The target is a bacterial protein, the molecular ruler co-factor for RNA (new fold).

Target sequence: MVRKRVPLRMCAGCGEMKPKKELVRVVKAPDQKDEDGRVVRPGEISLDPTGRKPGRGAYVCRDINCLRAARKARRLERAFSCQIPAEVYDRLEEEIGK

Starting nanobody, numbered sequentially along the chain: EVQLVESGGGLVQPGGSLRLSCVGSGRTISDYTMGWYRQAPGQEPEFLARIIDGDDIRYADSVKGRFTISRDLAKSTVYLQMDYLKPEDTAVYYCNAARFETMDAAWGQGTQVTVSS

Structure prediction before any mutation:
Amino acid sequence: MVRKRVPLRMCAGCGEMKPKKELVRVVKAPDQKDEDGRVVRPGEISLDPTGRKPGRGAYVCRDINCLRAARKARRLERAFSCQIPAEVYDRLEEEIGK
Amino acid sequence: EVQLVESGGGLVQPGGSLRLSCVGSGRTISDYTMGWYRQAPGQEPEFLARIIDGDDIRYADSVKGRFTISRDLAKSTVYLQMDYLKPEDTAVYYCNAARFETMDAAWGQGTQVTVSS
Repeated sequence: MVRKRVPLRMCAGCGEMKPKKELVRVVKAPDQKDEDGRVVRPGEISLDPTGRKPGRGAYVCRDINCLRAARKARRLERAFSCQIPAEVYDRLEEEIGK
Repeated sequence: EVQLVESGGGLVQPGGSLRLSCVGSGRTISDYTMGWYRQAPGQEPEFLARIIDGDDIRYADSVKGRFTISRDLAKSTVYLQMDYLKPEDTAVYYCNAARFETMDAAWGQGTQVTVSS
């Protein structure tokens, strides 16, 4: 059995399993729906530094190159089952690059 | 859920070779990023190699040129060919299957590799 002291997650960029603390969570918040179940407002996609935001998560290294690799391969779109506009990616890249 | 079983470990002299196998069952391995990791006592797991979609391959610098990852979907198996083995390669070797979009990951039980004269 792998003996590990911290949870491991896979980076969507490089594909390596890494300690969760070396990664940043990208989250898609739940969609806002009306009484009939129709989507009124799609959930926002943002960084989740504390890991506490509600929604579906994916992980990337704290390295802009990993986010860019995930973007090129459309891995976050697969993870969230949605299209992701370039402006959303641009914001994520700016935040991770700080 | 995919289940993984490693085999092929053993005792080998420095400079020797071993081929590890990782057989997956329960689900096709084609849906997963497959990887190899190793862990020596008291150490954190070390990434060695991973393969995505059969052709997107990455190696750790410590093993590049000596280790080769491959897979055979018909046999539901991922391999790690290890050449020019050194005492520093002594560890338990683990196979991993994971997907990008979830926290789903499966690990094998591990296979011991010991490189010693």

Every structure and binding outcome described here is a computational prediction, not a measurement.

The first step, T33A, is predicted to be strongly deleterious. Threonine and alanine at this CDR1 position both rest against target M10, so the local contact does not explain the drop. Farther away, the binder's framework residues Q39 and P45 lose their hold on target R3 and V2.

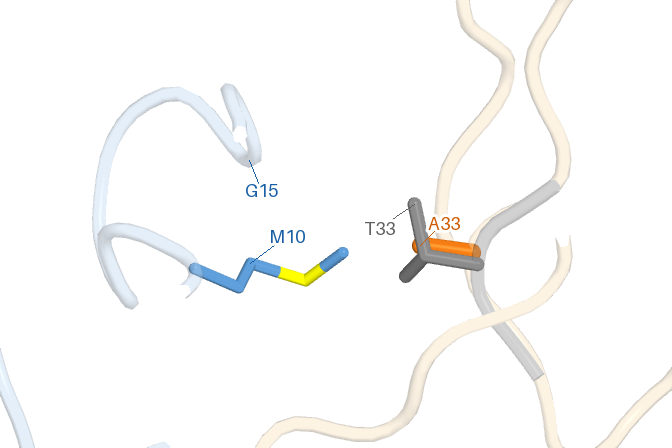
T33A beside target M10 and G15, with the old side chain in gray, the new one in orange and target residues in blue. These views use one predicted model apiece and draw its polar contacts as dashes; the text follows the consensus of the predictions, so the two can differ.

R99L/F100K, in CDR3, scores far below the parent sequence. Binder R99 only grazes target M10, but the F100 ring sits among target M10, A12, R75 and R78. The variant cannot be placed reliably. Putting a positive lysine beside those arginines is plausibly costly, though the two mutations are not tested separately.

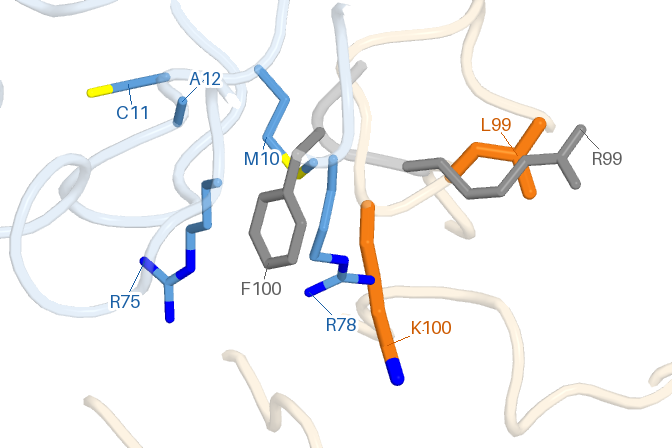
R99L/F100K laid onto the parent's pose, with target M10, A12, R75 and R78.

F100R/E101H also comes out far behind in the prediction. It replaces the same ring along with binder E101, which lies against target A79, and again no dependable pose emerges. Losing an acid and adding a base would be expected to suit the positive surface around target R75 and R78 poorly.

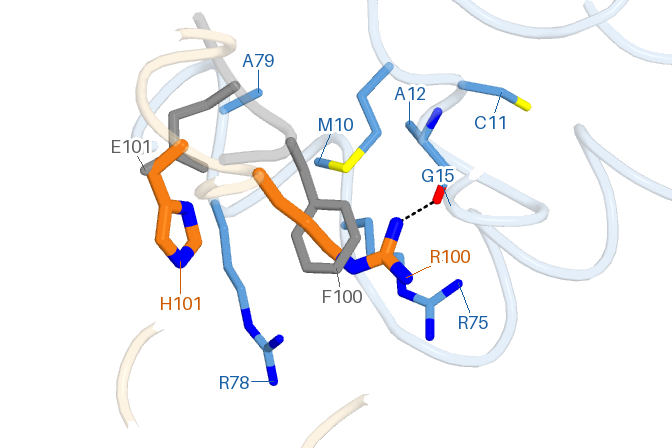
F100R/E101H with target M10, A12, R75, R78 and A79.

R50A, in CDR2, is expected to enhance affinity and is carried forward. The arginine hydrogen-bonds to the backbone of target C14 and touches G15, while alanine makes no lasting contact. However, binder I52 now settles onto those same residues, and binder D53 forms a salt bridge with target R75. The long, charged side chain may have been keeping its neighbors from the surface.

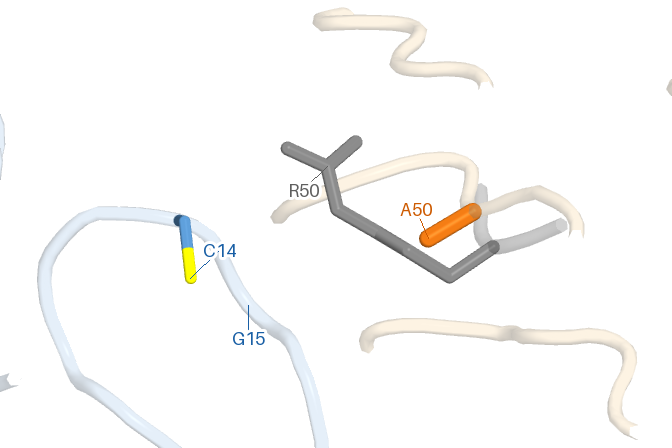
R50A next to target C14 and G15.

On this new parent sequence, R58T/M103K is predicted to be neutral and is not kept. Binder T58 preserves the arginine's packing and backbone hydrogen bond with target C14 but gives up a salt bridge to target E16. Binder M103 touches target R9 and Y59; lysine retains only R9 and brings a like charge close to it. Together, these apparent costs make little difference.

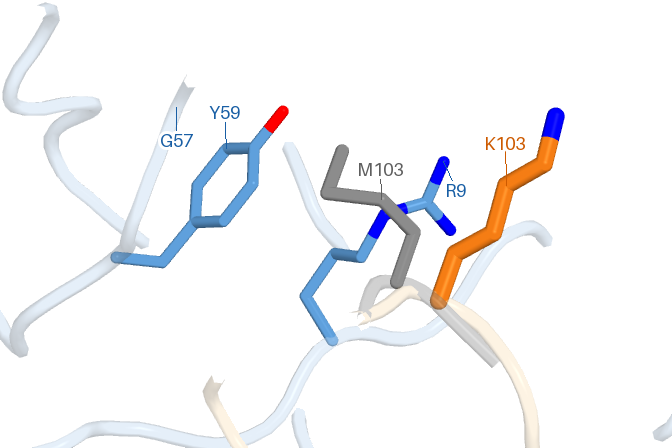
M103K with target R9, G57 and Y59.

F100W/E101M is expected to reduce affinity. The binder's new tryptophan hydrogen-bonds to the backbone of target R75 but no longer meets M10. Methionine at 101 lies along target R78 and A79 and cannot replace the glutamate's salt bridge to R78. Either loss could outweigh the added hydrogen bond.

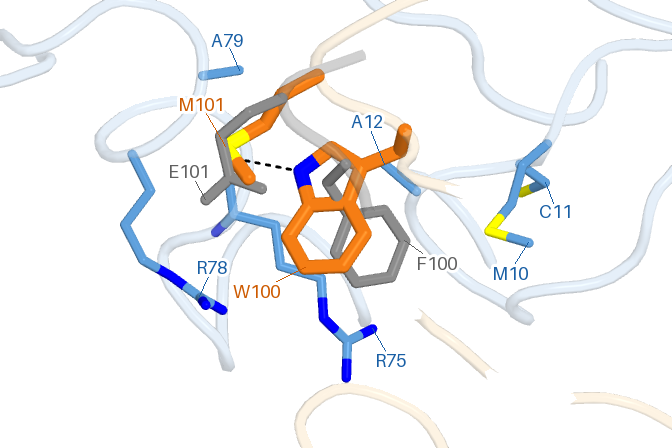
F100W/E101M among target M10, A12, R75, R78 and A79.

I52F/R58T comes out ahead in the prediction, and both mutations join the parent sequence. Where binder I52 touches target C14 and G15, phenylalanine reaches M10, A12, G15 and R75, while binder T58 keeps the backbone hydrogen bond to target C14. The pose shifts: binder F47 and A50 meet target G15 and binder D56 pairs with target R78, although binder D53 parts from target R75 and some framework contacts go. Since R58T was also in a neutral pair, the broad ring is the likelier source of the gain, but it is not tested alone.

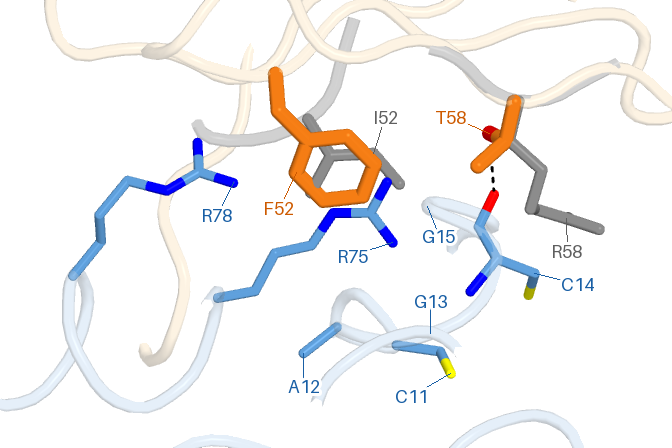
I52F/R58T with target A12, C14, G15, R75 and R78, the old binder laid onto the new pose.

T33Y/F52M scores below the parent sequence. Binder Y33 stays on target M10 and adds a hydrogen bond to R78. Binder M52 touches target C14, G15 and R75 but lacks the ring's reach to M10 and A12. The salt bridge from binder D56 to target R78 gives way to one from D53 to R75. A flexible methionine may fill this site less well, or tyrosine may be too bulky beside it.

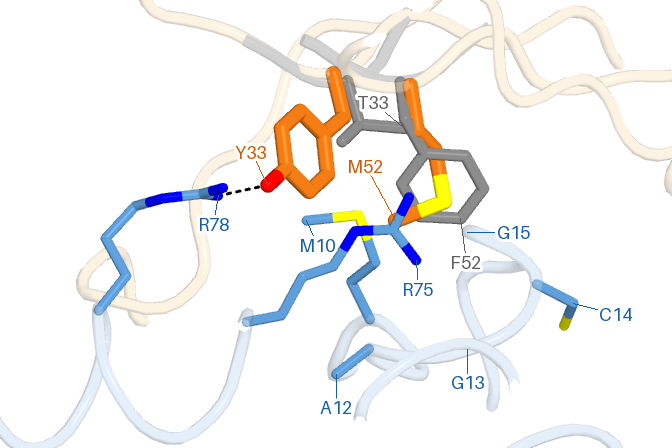
T33Y/F52M with target M10, C14, G15, R75 and R78, the old binder laid onto the new pose.

G54D/D104G is predicted to be beneficial and becomes the parent sequence. Binder G54 scarcely reaches target R78, whereas aspartate forms a salt bridge with R75. The pose shifts again, so that binder F100 packs against target R78, binder E101 pairs with that arginine, and binder F52 trades target M10 and A12 for C14. An extra acid facing the basic helix is an appealing explanation. Position 104 has no stable contact before or after, but glycine there could contribute by changing how CDR3 bends.

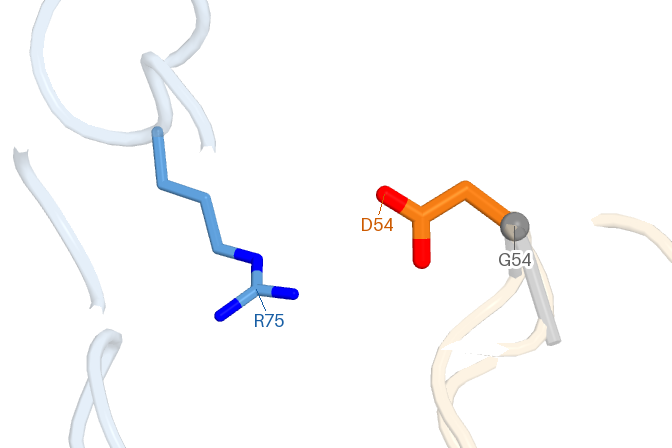
G54D and target R75, the old binder laid onto the new pose.

T33I/T58K is expected to reduce affinity sharply. Binder I33 still touches target M10, but K58 only brushes target G13 and C14, without the threonine's backbone hydrogen bond. Binder D54 and E101 also lose their salt bridges to target R75 and R78. Losing the anchor at 58 may loosen the wider interface, though I33 could share the blame.

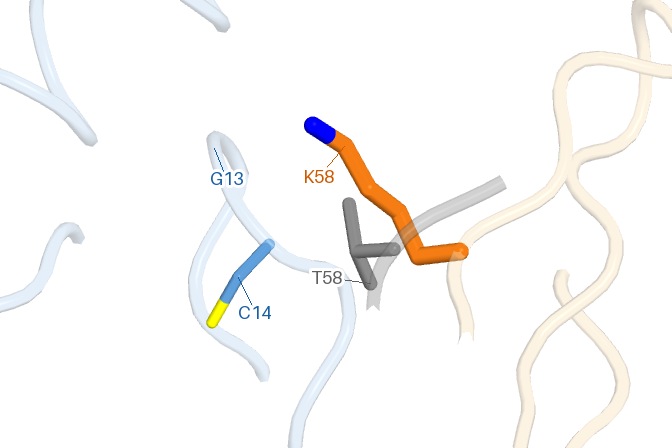
T58K beside target G13 and C14.

With D56S/T58I, the design falls far behind in the prediction. Binder S56 offers target R75 a hydrogen bond in place of a salt bridge, and binder D54 switches from target R75 to R78. Isoleucine at 58 still packs against target C14 but has no hydroxyl to bond with its backbone. That bond is lost in the previous step too, which suggests that it matters, although neither step isolates it.

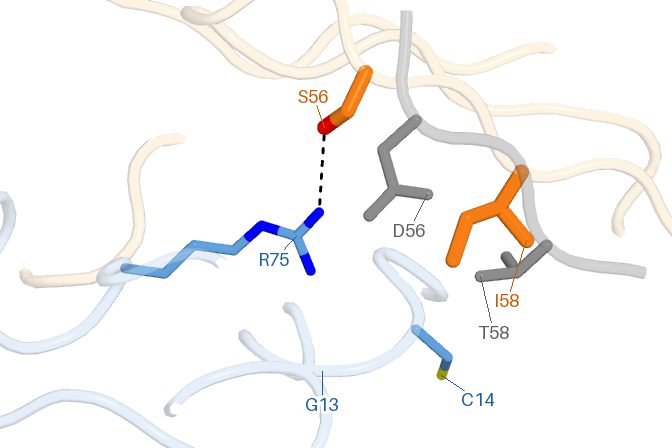
D56S/T58I with target G13, C14 and R75.

M103S scores about level with the parent sequence, which stays as it is. Serine touches target R9 just as methionine does. Elsewhere, binder P45 and W107 pick up target M1, while binder D54 loses its salt bridge to target R75. A long hydrophobic side chain seems unnecessary at 103, and losing the D54 bridge evidently need not be costly.

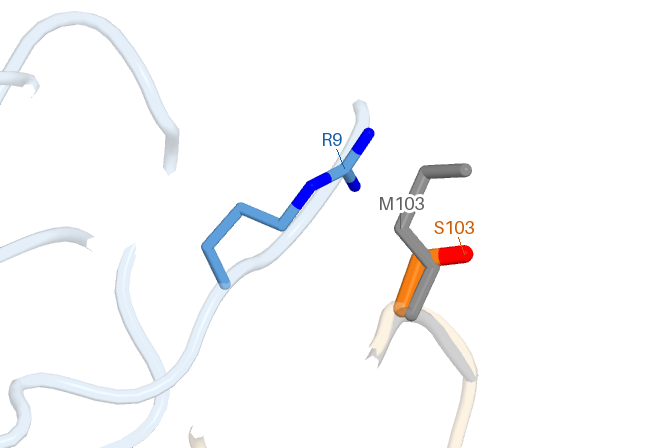
M103S next to target R9.

F100Y is predicted to be strongly deleterious. The binder's ring still meets target M10, A12 and R75, but exchanges R78 for A79, and the salt bridges from binder D54 and E101 disappear. Because the only chemical change is an added hydroxyl, this step points to a closely fitted site where a longer, more polar ring disturbs the neighboring charge pairs.

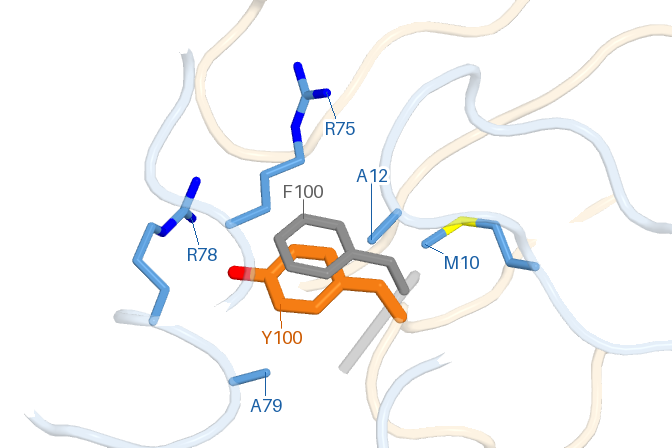
F100Y among target M10, A12, R75, R78 and A79.

T33I/F52A scores far below the parent sequence. In the parent, binder T33 lies on target M10 and binder F52 covers target C14, G15 and R75. The variant's placement is too uncertain to read contacts from. Removing the ring probably leaves a gap, but T33I has already appeared in another unfavorable pair and may contribute.

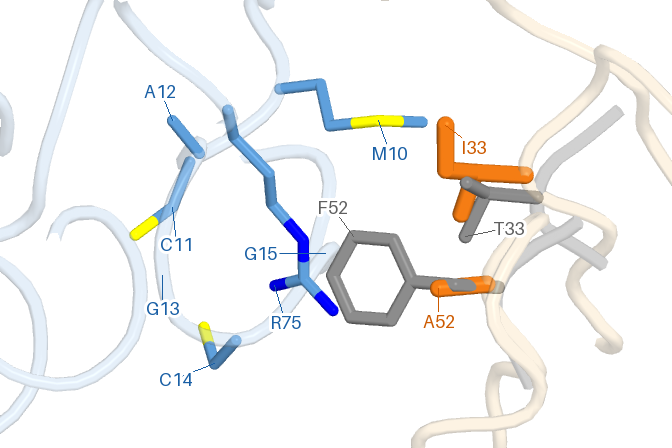
T33I/F52A with target M10, C14, G15 and R75.

For N96D/R99L, a large reduction in affinity is expected. Binder N96 hardly touches target M17, and binder R99 sits near the like charge of target R78, so replacing them might look harmless. Yet no trustworthy pose results, and the parent's contacts do not explain why. One or both residues may help shape CDR3.

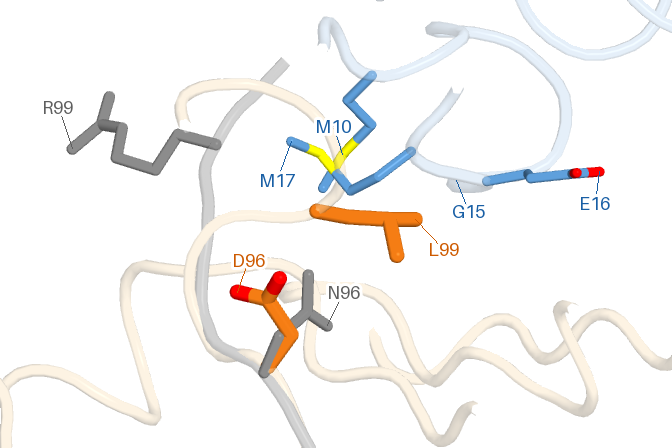
N96D/R99L laid onto the parent's pose, with target M10, G15, E16 and M17.

T33A/E101G comes out far behind in the prediction. Binder A33 remains on target M10, but glycine gives up the packing of E101 against target R78 and A79 and its salt bridge to R78. Binder F100 also leaves target R78, and the bridge from binder D54 to target R75 breaks. T33A was strongly deleterious by itself in the starting design, so the drop cannot be assigned to E101G alone.

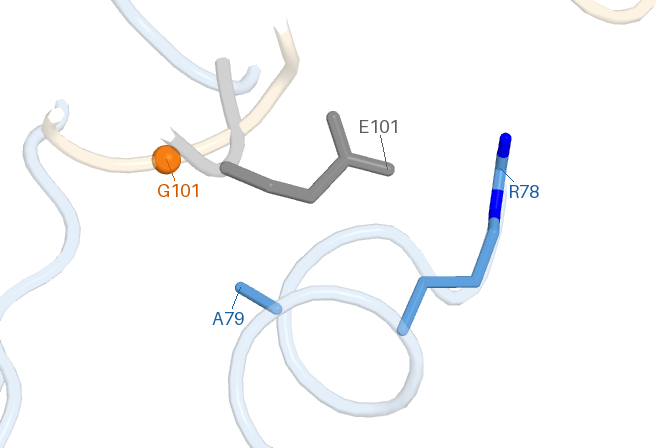
E101G beside target R78 and A79.

The best design overall carries R50A/I52F/G54D/R58T/D104G. It scores far above the starting nanobody, and its interface is predicted with confidence.

Final sequence: EVQLVESGGGLVQPGGSLRLSCVGSGRTISDYTMGWYRQAPGQEPEFLAAIFDDDDITYADSVKGRFTISRDLAKSTVYLQMDYLKPEDTAVYYCNAARFETMGAAWGQGTQVTVSS

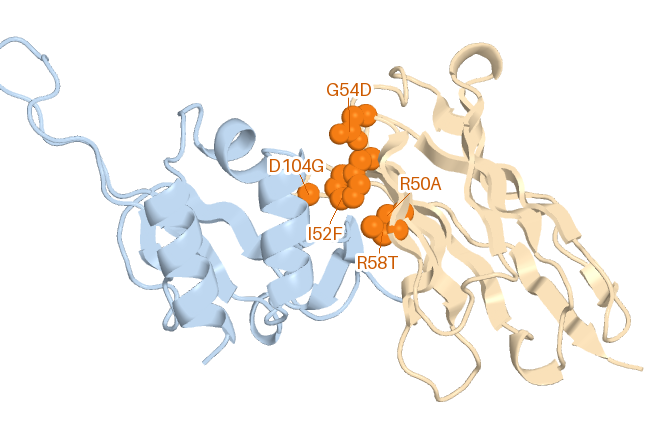
The whole final complex, with the target in pale blue, the binder in pale orange and side chains that differ from the start as orange spheres.

Against this target, the predictions favor phenylalanine at binder positions 52 and 100, between the target's M10–G15 segment and the helix bearing R75 and R78. Around these rings they favor acids: binder D54 and D56 pair with target R75, and binder D53 and E101 with target R78. Binder position 50 does better with a small alanine than with arginine, and position 58 appears to need a side chain that hydrogen-bonds to the backbone of target C14, as threonine does. The binder's framework completes the modelled interface, with Y37 on target M17, F47 on E16, and P45 and W107 on V2, although no step tests these positions.

The predictions argue against replacing binder F100, even with tyrosine, and against variants that remove the ring at 52, the acids at 56 and 101, or the hydrogen bond at 58. Binder T33 is best retained, since every variant that changes it falls behind. The same holds for N96 and R99, though that evidence comes only from paired mutations. Binder position 103, next to target R9, appears the most tolerant of change.